Interviewer: A phenylalanine on a loop, between a helix and a set of strands, marks this site on a TNase-like domain-containing protein from Planctomycetota.

The target sequence is: MRTLSPLLILACLISAAPSPPSDFPGRVVGVSDGDTVTVLTGAKQQVRVRLWGIDAPESGQDFGQRAKQAASDLAFGRQVTVKVHTTDRYGRTVAEIILPDGRSLNRELVRSGWAWWYRQYAPADRELASLEAEAKAAKRGLWSGPNPVAPWEWRRGGEAVVGSGVIGNKNSRIYHTPNCRSVARMKEVNRVAFGSAVEAEGKGYRKAGDCK

The starting minibinder is: SDREETLKLFFEYFEEKLKEAKASGASAAGKRARRRAIVRFFREILREAFPGNKEAEARFDLIERAV

Folding the sequences together gives this model.
Amino acid sequence: MRTLSPLLILACLISAAPSPPSDFPGRVVGVSDGDTVTVLTGAKQQVRVRLWGIDAPESGQDFGQRAKQAASDLAFGRQVTVKVHTTDRYGRTVAEIILPDGRSLNRELVRSGWAWWYRQYAPADRELASLEAEAKAAKRGLWSGPNPVAPWEWRRGGEAVVGSGVIGNKNSRIYHTPNCRSVARMKEVNRVAFGSAVEAEGKGYRKAGDCK
Amino acid sequence: SDREETLKLFFEYFEEKLKEAKASGASAAGKRARRRAIVRFFREILREAFPGNKEAEARFDLIERAV
């Protein structure tokens, strides 16, 4: 036992090196949103897979449920190949999903207008860039709506509201802090996010009297 | 849990596909055939992904009987 201590240290150093990505087959048995699926392996393990290189609208974002539906219609119940890129801090496999007909689920979602090319994580992917441009020119899916908002921008808007941003009501021209109970009662059609109280006041909004 | 979330997503999508089949403009015979195909497909997946889950099977049977 103790004579293997130097070997265990060396083995730990060897095992600390990244293993090569291992592709694996499985069946899609769940779709959480437009860029996250669950794959059942041959060993009957359920693996959460985040689709590499793309970003779909969030569940609470415009087009989020339709993107989830599109991913489900393409992949649910299908036998796929998971081409692994990495594992994230939440234990999700970050991968490309290859459908039985040879198409990439990741790329097809961008082509059909249900996901964005995630330039931050796949900056050199010319095919994703081209597919996004094609979907945008054809006004497919999320591109059919006015002023599409990328999911990473939508997430930042929510973070800004929680941190330093404020929420305005277009009807009353009153802005609130994000934790104000009046915000929870506000109709979404009336909601406007500002990066700061100064920005809101510059646009003619005034501070709510009922928020601390 | 992940397994509970996967099962929830399974039933949500199953019921959505049944709703789509009911709303289609197909003939009565075409609707029945589509619903039967949907039920067969989803039950196979349920048994593969959740083997031995009697509660899930019972919930599935209730939905099938309502179709």

Designer: All the structures and binding effects here come from computation, not measurement. Each step mutates the template, the best design so far.

Interviewer: Binder Lys17, in the first helix, forms a salt bridge with target Asp73. Does K17G weaken or strengthen binding?

Designer: It greatly weakens predicted binding, and no reliable pose emerges. Glycine removes the charge and tends to destabilize helices, so either effect could contribute.

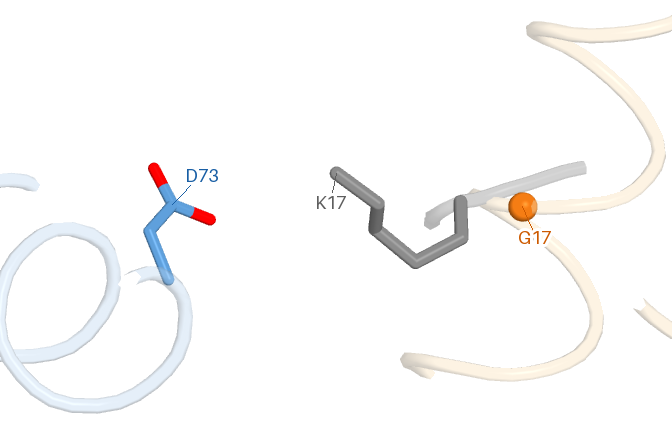
K17G beside target Asp73, with the old side chain gray, the new residue orange and the target blue. The close-ups each come from a single predicted structure, whose polar contacts are dashed; the discussion ignores those that don't recur across predictions.

Interviewer: Binder Glu16 only grazes target Gln69. What does E16Q do?

Designer: It enhances modelled binding and becomes the template. Gln16 hydrogen-bonds to Gln69, and binder Ile45 gains contact with target Val29. The benefit may come from that bond or from shedding a negative charge near the target helix bearing Asp73.

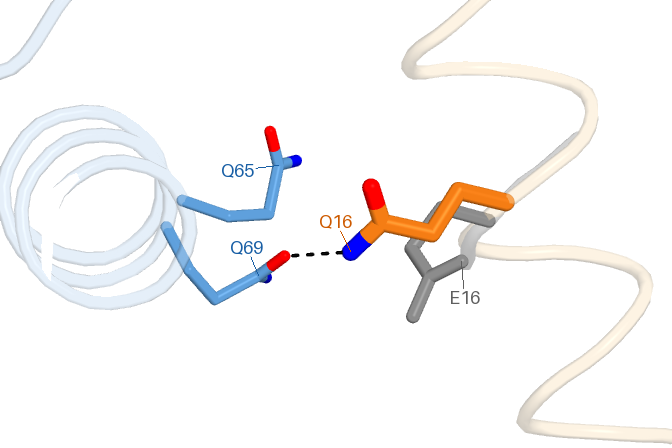
E16Q with target Gln65 and Gln69.

Interviewer: Binder Glu48, in the second helix, forms salt bridges with target Arg27 and Lys44 and rests against Leu40. Is E48Q better, worse or a tie?

Designer: Far worse in the prediction, with no dependable pose. Glutamine is similar in size but neutral, which suggests that those two basic residues need an opposite charge.

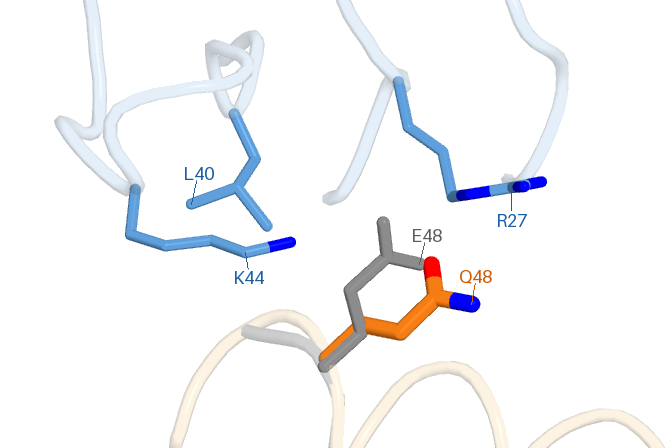
E48Q laid onto the template's pose, with target Arg27, Leu40 and Lys44.

Interviewer: Binder Asp2 pairs with target Arg48. Does D2L weaken or strengthen binding?

Designer: It strengthens predicted binding and is carried forward. Leu2 lies against target Thr38, Gln46, Val47 and Arg48, while binder Glu5 gains a hydrogen bond to target Ser32. Even polar residues offer carbon surfaces, and covering them probably pays more than an exposed salt bridge.

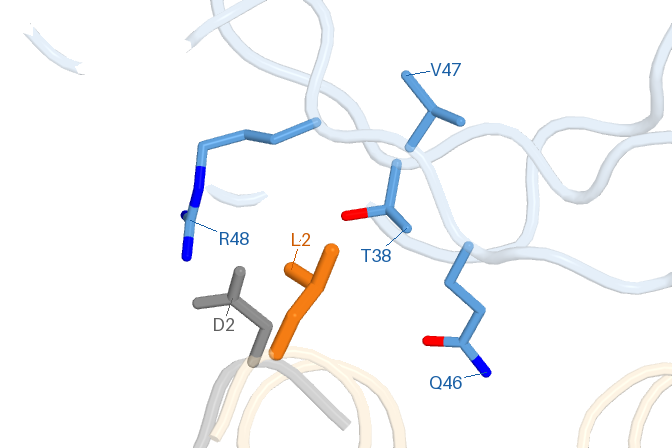
D2L with target Thr38, Gln46, Val47 and Arg48.

Interviewer: Binder Tyr13 sits against target Ser72 and the loop's Phe76, and hydrogen-bonds to Asp73. Explain what Y13L does.

Designer: It severely impairs computed binding. Leucine still touches Ser72 and Phe76 but cannot bond to Asp73, and binder Glu5 loses its bond to target Ser32. Nonpolar contact alone apparently cannot replace tyrosine's ring and hydroxyl.

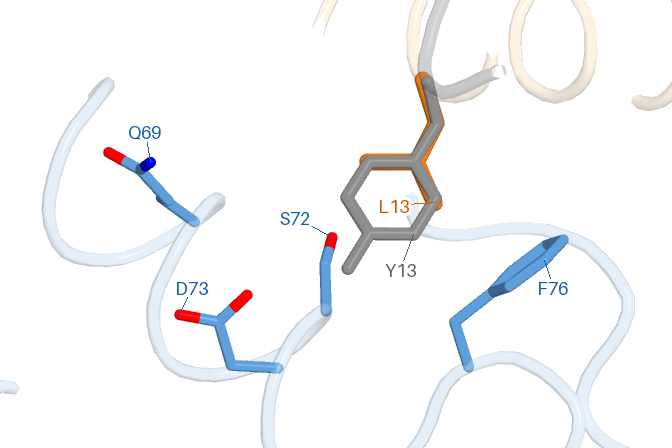
Y13L with target Gln69, Ser72, Asp73 and Phe76.

Interviewer: E48W puts tryptophan where the binder's glutamate bridges target Arg27 and Lys44. Better, worse or tie?

Designer: Far worse, as modelled, and the binder cannot be placed with confidence. A large ring seems no substitute for the charge, and may also crowd the site.

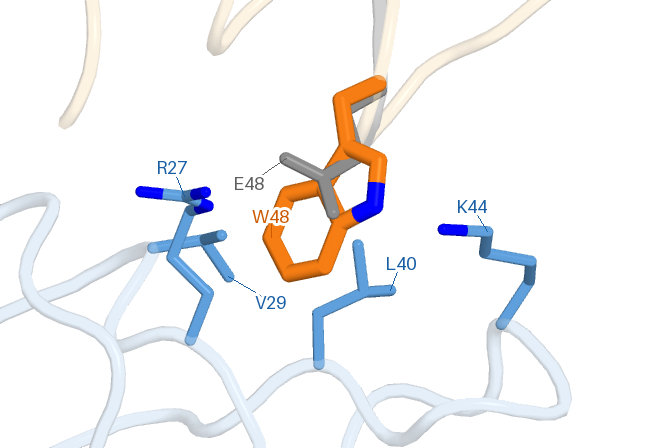
E48W laid onto the template's pose, with target Arg27, Val29, Leu40 and Lys44.

Interviewer: Binder Glu20 brushes target Gln69, while binder Ile45 contacts target Phe76 and Gly77. Do E20Q and I45V together weaken or strengthen binding?

Designer: Neither; predicted binding is about steady, so the template stays. Gln20 remains peripheral, and the shorter Val45 keeps Phe76 but loses Gly77. Target Arg27 gains a salt bridge from binder Glu44 and packing from Glu48, which may offset that loss.

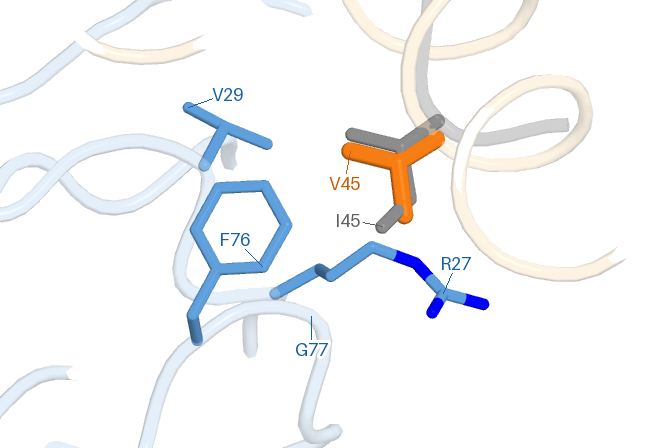
I45V with target Arg27, Val29, Phe76 and Gly77.

Interviewer: Binder Leu9 touches target Ser32, and binder Phe11 has no lasting target contact. What do L9F and F11L do together?

Designer: They enhance predicted binding, and both enter the template. Phe9 reaches target Gly30, Val31, Lys68, Ser72 and Phe76, while Leu11 stays off the interface. Binder Ile45 and Glu48 add packing against target Arg27 and Lys44, respectively, though binder Glu5 loses its bond to Ser32. The ring spanning strand, helix and loop is the likelier cause, but this step cannot separate the two mutations.

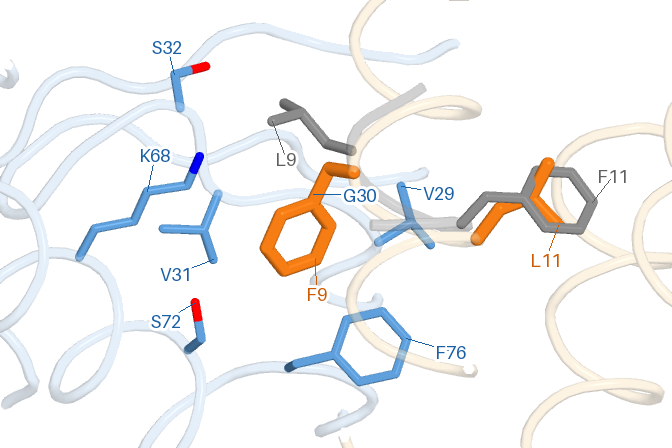
L9F and F11L with target Val29, Gly30, Val31, Ser32, Lys68, Ser72 and Phe76.

Interviewer: Binder Phe41, in the second helix, leans on target Gly77. How would you tag F41A: better, worse or tie?

Designer: A predicted tie, so the template keeps Phe41. Alanine makes no consistent contact with the target, suggesting that this ring contributes little.

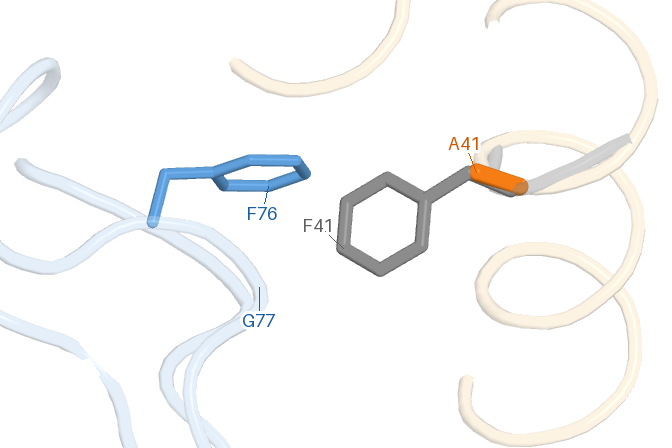
F41A with target Phe76 and Gly77.

Interviewer: Binder Gln16 hydrogen-bonds to target Gln69. Does Q16S weaken or strengthen binding?

Designer: Neither; modelled binding holds roughly steady, and Gln16 stays. Serine loses touch with the target, and binder Glu48 loses its packing against target Lys44. The hydrogen bond thus looks dispensable, so E16Q may help mainly by removing the negative charge.

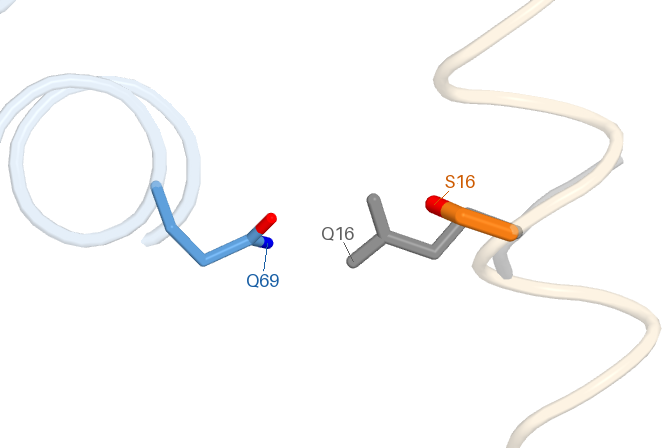
Q16S with target Gln69.

Interviewer: Binder Glu48 lies against target Leu40 and Lys44 as well as making its salt bridges. Explain the effect of E48V.

Designer: It sharply impairs predicted binding. The pose shifts and Val48 finds no stable partner. Binder Ile45 leaves target Arg27, and the backbone hydrogen bond between binder Ala49 and target Gln46 disappears. The glutamate probably holds this end of the second helix in place.

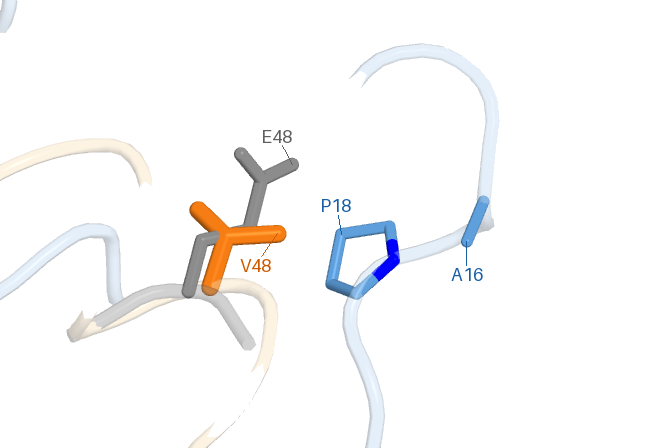
E48V with the old binder laid onto the new pose, showing target Ala16 and Pro18.

Interviewer: E48K reverses the binder's charge facing target Arg27 and Lys44. Better, worse or tie?

Designer: Far worse by prediction, with no trustworthy pose. Repulsion is plausible, but what all four replacements share is the loss of the negative charge.

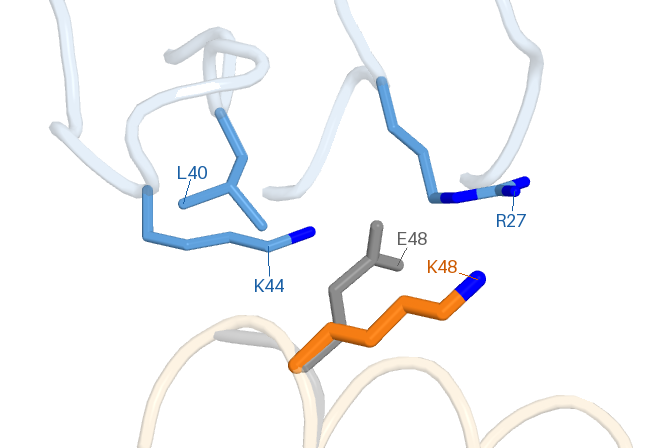
E48K laid onto the template's pose, with target Arg27, Leu40 and Lys44.

Interviewer: Binder Phe9 nestles among target Gly30, Val31, Lys68, Ser72 and Phe76. Does F9K weaken or strengthen binding?

Designer: It weakens computed binding, probably because the ring's packing is gone and Lys9 brings a like charge near Lys68. Binder Lys17 also loses target Asp73, and binder Ile45 trades target Arg27 for Val29. New packing and a hydrogen bond between binder Thr6 and target Thr38 apparently fail to compensate.

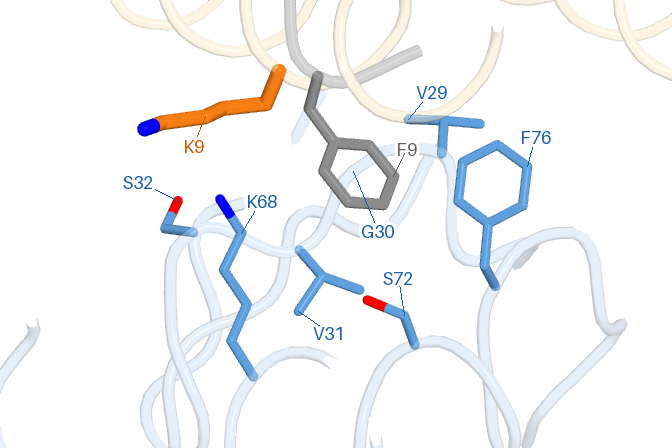
F9K with target Val29, Gly30, Val31, Ser32, Lys68, Ser72 and Phe76.

Interviewer: Binder Thr6 touches target Val29 and Gln46, hydrogen-bonding to the latter. What does T6L do?

Designer: It greatly impairs modelled binding. Leu6 contacts target Val29, Thr38 and Gln46 but cannot make the hydrogen bond, and binder Leu2 loses Thr38, Gln46 and Val47. The larger side chain seems to displace its neighbour one helical turn away.

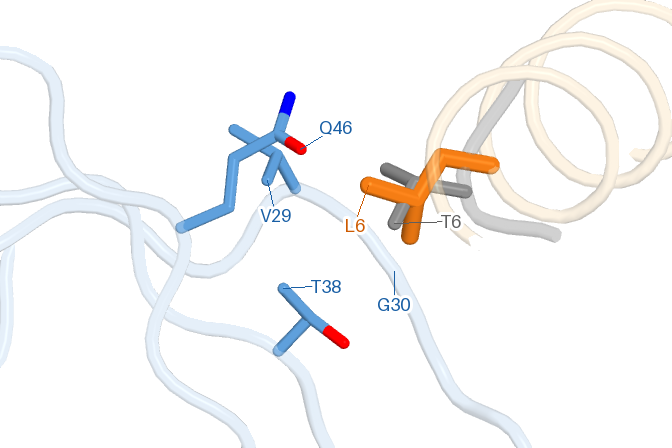
T6L with target Val29, Gly30, Thr38 and Gln46.

Interviewer: Binder Phe9 lies between the target's strand and helix, and both it and binder Phe10 touch target Phe76. Is F9Y with F10M better, worse or a tie?

Designer: A tie in the prediction, so neither is kept. Tyr9 retains most of the ring's contacts and hydrogen-bonds to target Ser72, while Met10 touches target Val29 and Phe76. Binder Lys17 loses its salt bridge, and binder Phe41 and Glu48 lose packing against target Gly77 and Lys44, respectively. Gains and losses may cancel. The tie also hints that K17G costs more than a salt bridge, perhaps helix stability.

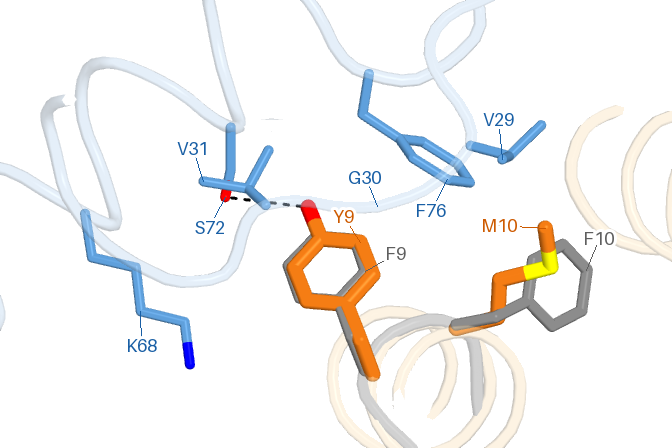
F9Y and F10M with target Val29, Gly30, Val31, Lys68, Ser72 and Phe76.

Interviewer: Which design comes out best overall?

Designer: The one carrying D2L, L9F, F11L and E16Q. Its predicted binding is far better than the starting design's, and its interface is modelled with confidence.

Its sequence is: SLREETLKFFLEYFEQKLKEAKASGASAAGKRARRRAIVRFFREILREAFPGNKEAEARFDLIERAV

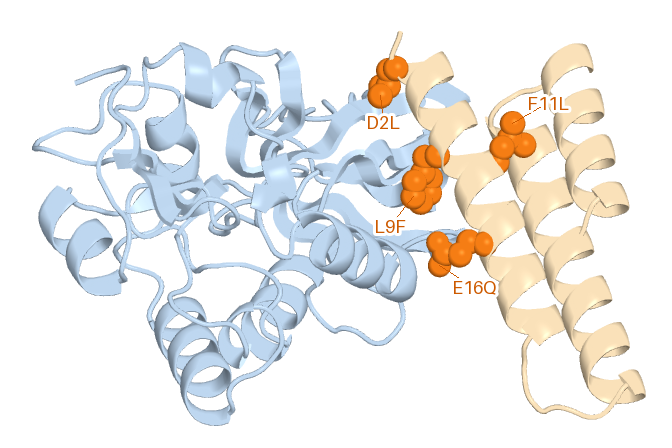
The whole final complex, with the target pale blue, the binder pale orange and the side chains that differ from the start as orange spheres.

Interviewer: What does this target want from a binder?

Designer: The predictions favor aromatic rings around target Phe76, especially one at binder position 9 and a tyrosine at 13 that also reaches target Asp73. Along the target's strands, they favor leucine at binder position 2 beside a small, hydrogen-bonding threonine at 6. On the second helix, they strongly favor glutamate at 48, facing target Arg27 and Lys44. A neutral polar residue suits binder position 16, while position 41, and possibly 45, tolerates a smaller side chain.

The binder changes they argue against are removing the negative charge at 48, placing lysine at 9 near target Lys68, putting leucine at 6 or 13, and introducing glycine into the helix at 17.